# Mutating a nanobody against a bacterial acylphosphatase

Let us begin with an arginine. It sits on a helix of our target, a bacterial acylphosphatase, just past a short glycine-containing loop, and it presents a positive charge to our binder, a nanobody. Every structure here is computed, and each change in binding is a prediction that has not been measured.

The target sequence is: MSTDGKTIRVVIRGRVQGVSYRAWTKKQADRHGVAGWVRNLPDRTVEALFSGPAEAVDALLAACRRGPFAARVDGIEVSEEAEPAPGAGFNIRA

The starting nanobody is: QVQLQESGGGLVQAGGSLRLSCAASGSGYIIDDMGWYRQAPGKQRELLASITRDGRTYYADSVKDRFTISRDNAKNTVYLQINSLKPEDTAVYYCNSGASDESGYDDEYWGQGTQVTVSS

Here is the predicted structure of the unmutated complex.
Amino acid sequence: MSTDGKTIRVVIRGRVQGVSYRAWTKKQADRHGVAGWVRNLPDRTVEALFSGPAEAVDALLAACRRGPFAARVDGIEVSEEAEPAPGAGFNIRA
Amino acid sequence: QVQLQESGGGLVQAGGSLRLSCAASGSGYIIDDMGWYRQAPGKQRELLASITRDGRTYYADSVKDRFTISRDNAKNTVYLQINSLKPEDTAVYYCNSGASDESGYDDEYWGQGTQVTVSS
């Protein structure tokens, strides 16, 4: 069976904390059926792991470049990960 | 809504220390990351230090050897120990906090600021 999933880790920069970015990201991830997590980092960035079908992960990443209305996304660093998310669903974590 | 109450500022001689405190209050909210900024007259506000709810920290390079951030989650209070103070540390120091409502949406809140003045 070939793998048709992908897992990426992202770091999102800009005005992305205090604008409901994490809650918005969880809604997008649930809508697209993507597992993983999102969290604030202390340097004022947002970090996330997206794991799921490649098309869904790509769609979620594209949505994250825009973000919720109040956010300003200045850039996203993307790295591919070998391991899928450890569980089902998408969660906001500390 | 969330309110932030700062204390601990004042006048201190160069080489001295102060401990700033900031208590967050607001029923129905989860207090998220907390941090400290400062702004000197004519300067942009700068992030000094922040701490996540689970204790991960960030320090600006300009202060990381002299300032220490900590928090007490039971009191929703963040502290900034500021040591070896220099006249250039003179500024208004602001507490900042993120807070989430019951629906998981967050916003950012600021204190009124506390003046720190370092005399030579």

Numbering runs sequentially along each chain, without an antibody scheme. Our arginine is target Arg22, and it starts out in salt bridges with binder Asp32 in CDR1 and Asp106 in CDR3. Nearby, the binder's CDR2 lies against target Pro42, while its Tyr37, Leu47 and Glu108 meet target Arg44. All mutations are in the binder, and each variant is built on and compared with the reference, the best design up to that point.

1. We start with D32E and D33N in CDR1, plus S50I in CDR2, and the predicted effect is strongly negative. In the reference, binder Asp32 pairs with target Arg22, Asp33 grazes target Gln17, Asn40 and Leu41, and Ser50 hydrogen-bonds to the backbone of target Pro42. Glutamate lengthens the acid and isoleucine removes the hydroxyl. Either could matter, but the variant has no reliable pose to inspect.

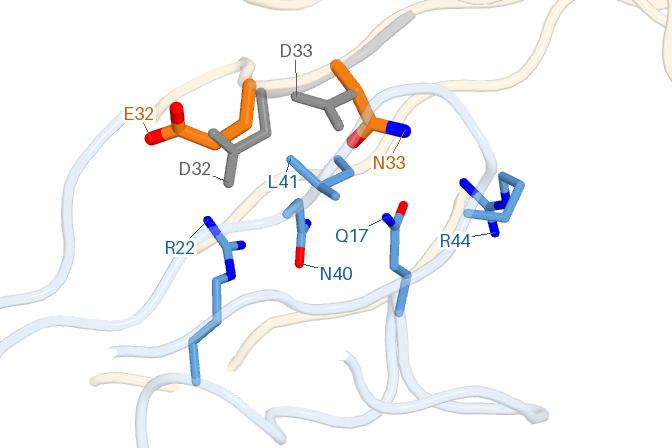
D32E and D33N overlaid on the reference pose near target Arg22 and Asn40, with old side chains gray, new ones orange and target residues blue. Only one of the repeated predictions is pictured each time, with dashes for its possible hydrogen bonds; some don't hold up in repeat predictions, and the text doesn't count them.

2. D54N in CDR2 with D106E in CDR3 is expected to reduce affinity sharply. Binder Asp54 rests against target Ala94. Asp106 does much more: it packs against target Gly18, exchanges hydrogen bonds with Ser20 and pairs with Arg22. A longer acid might fit that loop less easily, though the model cannot place this variant with confidence.

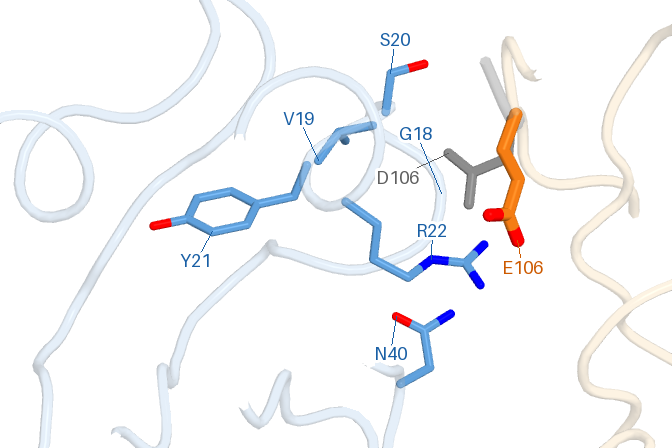
D106E superposed on the reference pose, beside target Gly18 to Arg22 and Asn40.

3. With D32G alone, the nanobody is far less likely to bind, by the model. Glycine removes the carboxylate that meets target Arg22, and no convincing complex emerges. This isolates binder Asp32 as important, probably for its salt bridge, although glycine may also loosen CDR1.

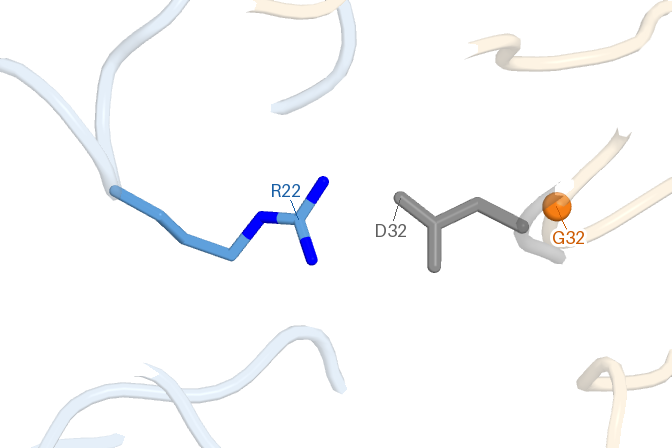
D32G and target Arg22.

4. Next come Y105G and D106L in CDR3, and the modelled interaction gets much weaker. Binder Tyr105 lies against target Ser20 and Ala23 and hydrogen-bonds to Lys27. Glycine removes that ring, while leucine offers neither charge nor side-chain hydrogen bonds in place of Asp106. The pose becomes uncertain, and we cannot divide the blame.

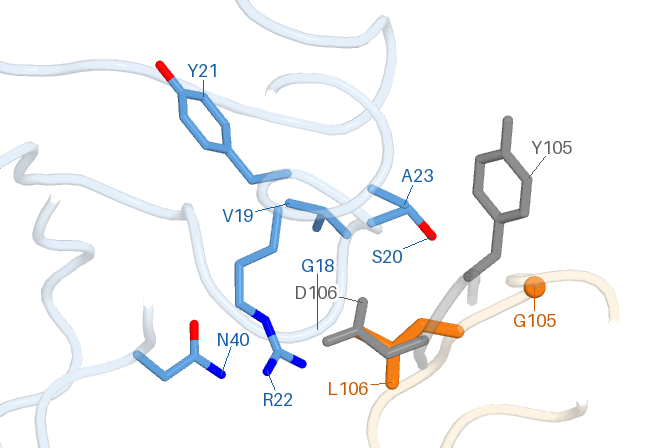
Y105G and D106L overlaid on the reference pose, with target Gly18 to Ala23 and Asn40.

5. D107G, also in CDR3, leaves predicted affinity about where it was. Both aspartate and glycine only skim target Gly18, which suggests that this acid contributes little. Elsewhere, binder Arg56 loses a hydrogen bond to the backbone of target Ala94, at no evident cost. We keep the starting design.

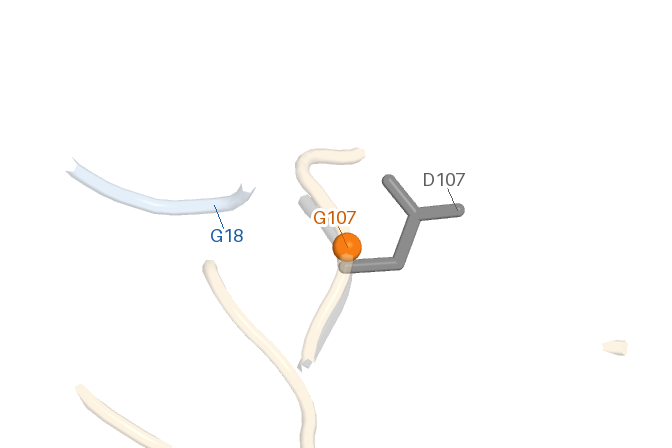
D107G next to target Gly18.

6. Combining Y58I in CDR2 with D106E and D107R has a large negative predicted effect. Binder Tyr58 normally covers target Pro42 and Asp43. This variant removes that ring, lengthens the acid facing target Arg22 and adds a positive charge next door. Any of these could hurt, and there is no trustworthy pose to separate them.

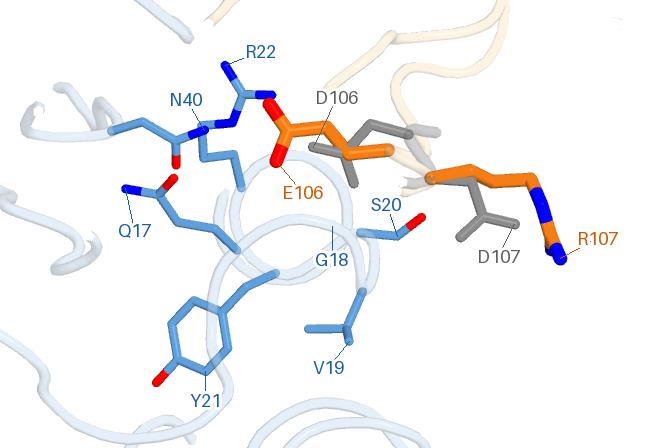
D106E and D107R superposed on the reference pose, near target Gln17 to Arg22.

7. D33N on its own is expected to enhance affinity. The asparagine still only brushes target Gln17, Asn40 and Leu41, and now Pro42 too. Its neighbour, binder Asp32, gains a hydrogen bond to target Asn40, while binder Tyr105 stops packing against target Ala23. Perhaps removing an adjacent negative charge lets Asp32 settle better. So a mutation from our first variant helps once separated from its companions, and this becomes the reference.

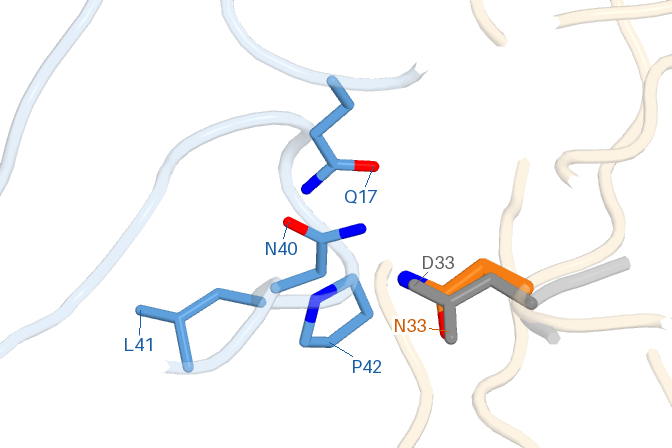
D33N among target Gln17, Asn40, Leu41 and Pro42.

8. With Y105W and D106E, the modelled interaction weakens greatly. Tryptophan loses the tyrosine's hydrogen bond to target Lys27 and hardly reaches Ser20. Glutamate keeps the bonds to target Ser20 and Arg22, but drops the hydrogen bond that Asp106 makes to the backbone of target Val19 in this reference. Both positions give something up, so we cannot single one out.

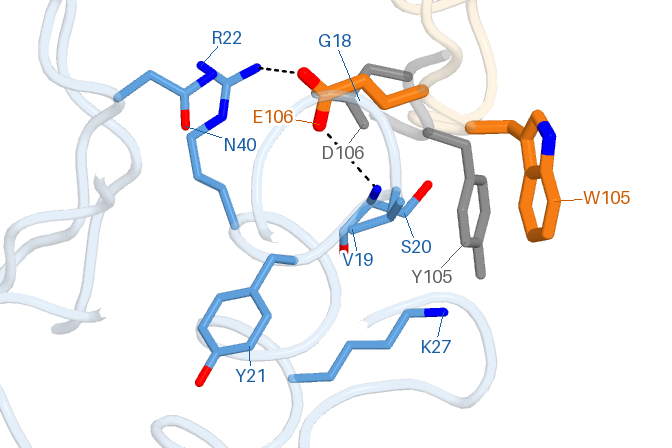
Y105W and D106E with target Gly18 to Arg22, Lys27 and Asn40.

9. We return to D54N with D106E, now alongside D33N, and the predicted effect is neutral. Binder Glu106 again keeps target Ser20 and Arg22 while losing the Val19 bond. Asn54 grazes target Ala94, where Asp54 had no lasting contact, and binder Arg56 gains a hydrogen bond to the backbone of target Asn40. The same pair fared very badly in variant 2, so background matters. Glutamate can be tolerated here, which casts suspicion on the tryptophan in variant 8. The reference stays.

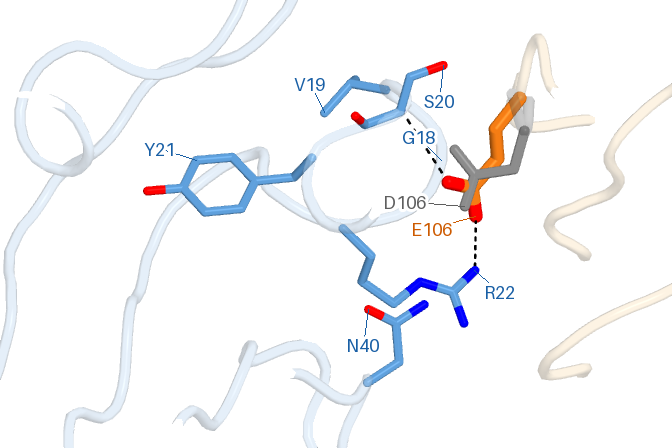
D106E beside target Gly18 to Arg22 and Asn40.

10. Y58F with the CDR3 mutation E108V makes binding less likely, by the model. Phenylalanine covers target Pro42 and Asp43 just as tyrosine did. Valine rests against target Gly18, giving up the glutamate's salt bridge with target Arg44. That lost charge pair is the likelier cause, though neither mutation is tested alone.

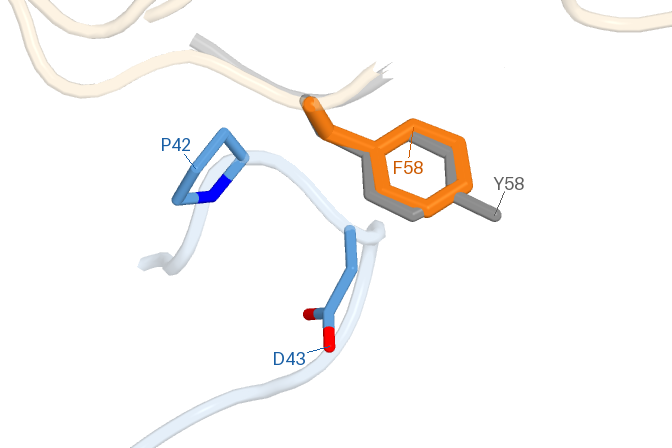
Y58F against target Pro42 and Asp43.

11. Now take D54N with S100A and Y105Q in CDR3: the modelled interaction gets stronger. Binder Asn54 skims target Ala94, and position 100 has no consistent contact before or after. Gln105 lightly touches target Ser20 and Ala23, without the tyrosine's hydrogen bond to Lys27. These contacts do not explain the gain, but they show that the ring and its bond are dispensable here. All three mutations pass into the reference.

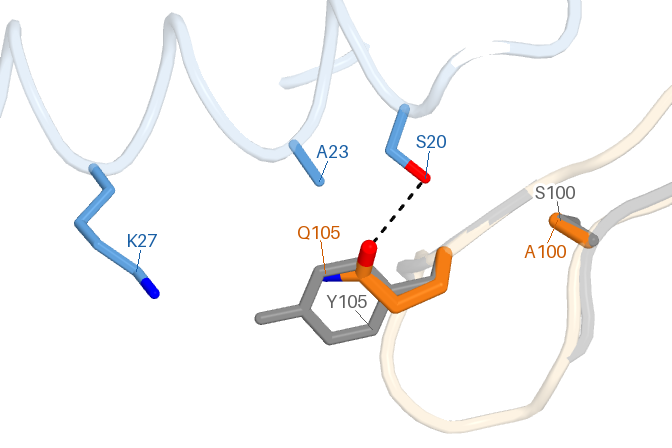
Y105Q and S100A, with target Ser20, Ala23 and Lys27.

12. For D32Q, D106N and E108D together, predicted affinity falls steeply. The amides neutralize both binder partners of target Arg22, and aspartate shortens the reach toward target Arg44. Amides can hydrogen-bond but cannot form salt bridges, which may be why the model finds no dependable pose.

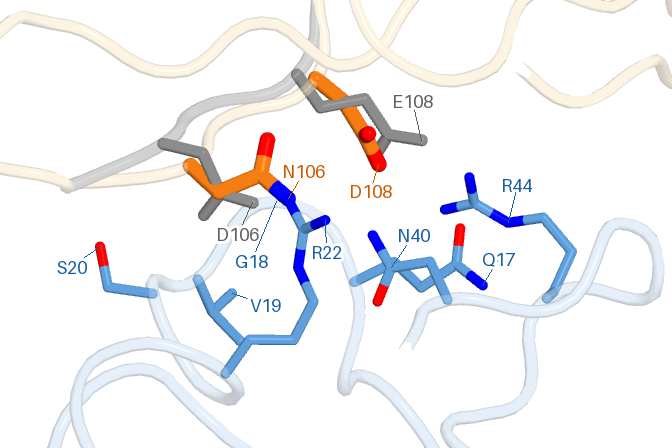
D106N and E108D overlaid on the reference pose, near target Ser20, Arg22, Asn40 and Arg44.

13. D32N, A100S and D106E make the nanobody much less likely to bind, by the model. Binder Asp32, which engages target Arg22 and Asn40, loses its charge, Asp106 grows longer, and position 100 reverts to a serine that had no stable contact. The pose is unresolved. Given variants 3 and 9, I suspect the loss of Asp32 most.

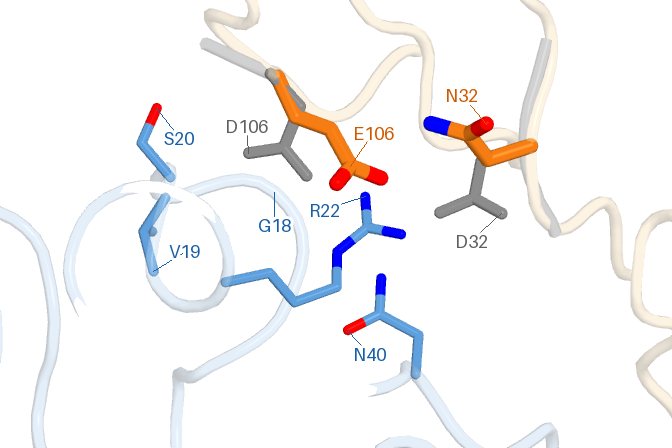
D32N and D106E superposed on the reference pose, with target Gly18 to Ser20, Arg22 and Asn40.

14. The predicted effect of R53S in CDR2, with N96Q at the base of CDR3, is positive. Binder Ser53 just reaches target Ala94, where the arginine had no regular contact, and Gln96 brushes target Arg44 as the asparagine did. Shedding a positive charge might suit this arginine-rich site, but the contacts offer no clear explanation. Both mutations are carried forward.

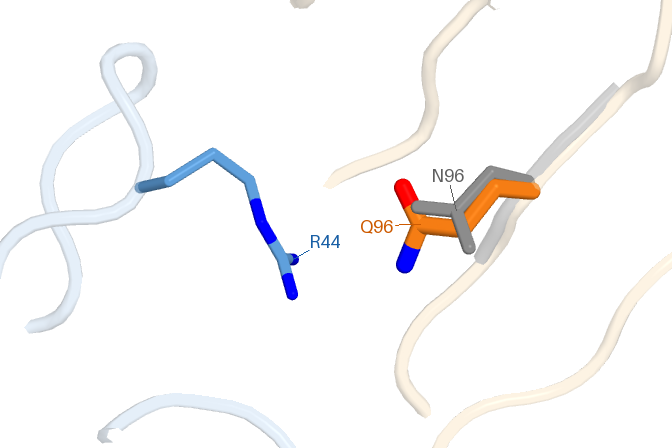
N96Q near target Arg44.

15. N33S, with S103N and D106A in CDR3, is expected to reduce affinity greatly. The nanobody adopts a different pose. Its Ser33 lies against target Gly18, Asn103 loses the serine's faint touch on target Ala23, and Ala106 ends up at target Lys26. Alanine cannot reproduce the aspartate's bonds to target Val19, Ser20 and Arg22, so an anchor has plausibly been lost.

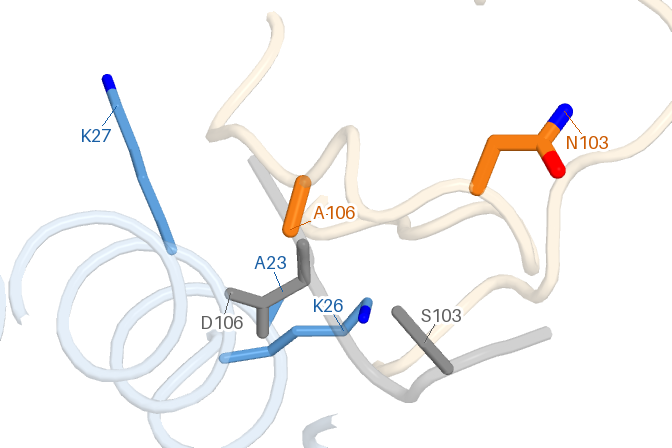
D106A and S103N near target Ala23, Lys26 and Lys27, with the reference binder overlaid on the new pose.

16. R56L in CDR2 makes no appreciable difference to predicted binding. Binder Arg56 packs against target Arg39, bringing like charges together, whereas leucine packs against target Pro42. Relief from repulsion may be offset by the lost packing on Arg39. The reference keeps its arginine.

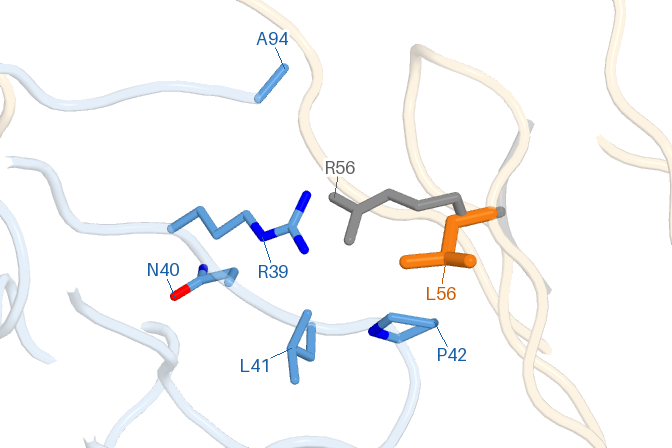
R56L with target Arg39 to Pro42 and Ala94.

17. T52S and Y58W in CDR2, together with D106Y, make the modelled interaction far weaker. The pose changes, and binder positions 52 and 58 leave target Pro42. Ser52 grazes target Ala88, Trp58 lies along target Pro86 to Ala88, and Tyr106 meets target Lys26 and Ile92. The bulky rings find other surfaces, but that packing apparently cannot replace the original interface.

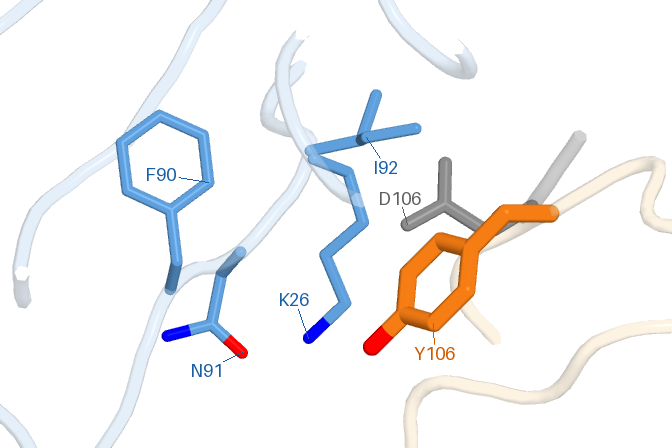
D106Y near target Lys26 and Phe90 to Ile92, with the reference binder overlaid on the new pose.

The best design overall is therefore variant 14, carrying D33N, R53S, D54N, N96Q, S100A and Y105Q. It is predicted to bind far better than the start, with a confidently modelled interface in which binder Gln105 now hydrogen-bonds to target Ser20.

Its sequence is: QVQLQESGGGLVQAGGSLRLSCAASGSGYIIDNMGWYRQAPGKQRELLASITSNGRTYYADSVKDRFTISRDNAKNTVYLQINSLKPEDTAVYYCQSGAADESGQDDEYWGQGTQVTVSS

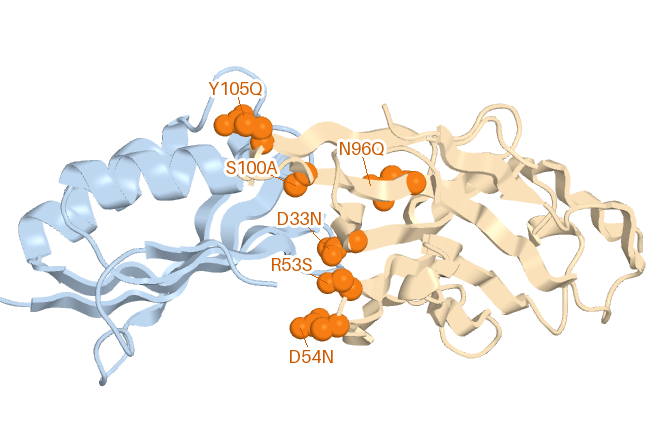
The whole final complex, with the target pale blue, the binder pale orange and side chains that differ from the start as orange spheres.

So what does this target want? The predictions favor two binder acids around target Arg22: Asp32, which also bonds to target Asn40, and Asp106, whose short side chain bonds to the backbone of target Val19 and Ser20. They also favor Glu108 opposite target Arg44, alongside framework Tyr37 and Leu47. Around target Pro42, the best design retains the binder's small hydroxyl-bearing Ser50 and Thr52 and an aromatic ring at 58, although none is tested alone.

The predicted gains come at the margins of these contacts. Neutral asparagine is preferred at binder position 33, while Gln105, Ser53, Asn54, Gln96 and Ala100 earn credit only in their groups. Binder positions 56 and 107 tolerate the substitutions tried. The predictions argue against replacing Asp32, removing the charge at 106 or 108, or putting tryptophan at 105, though much of that evidence comes from combined mutations. Glutamate at 106 is tolerated in just one setting, so aspartate remains the favored choice.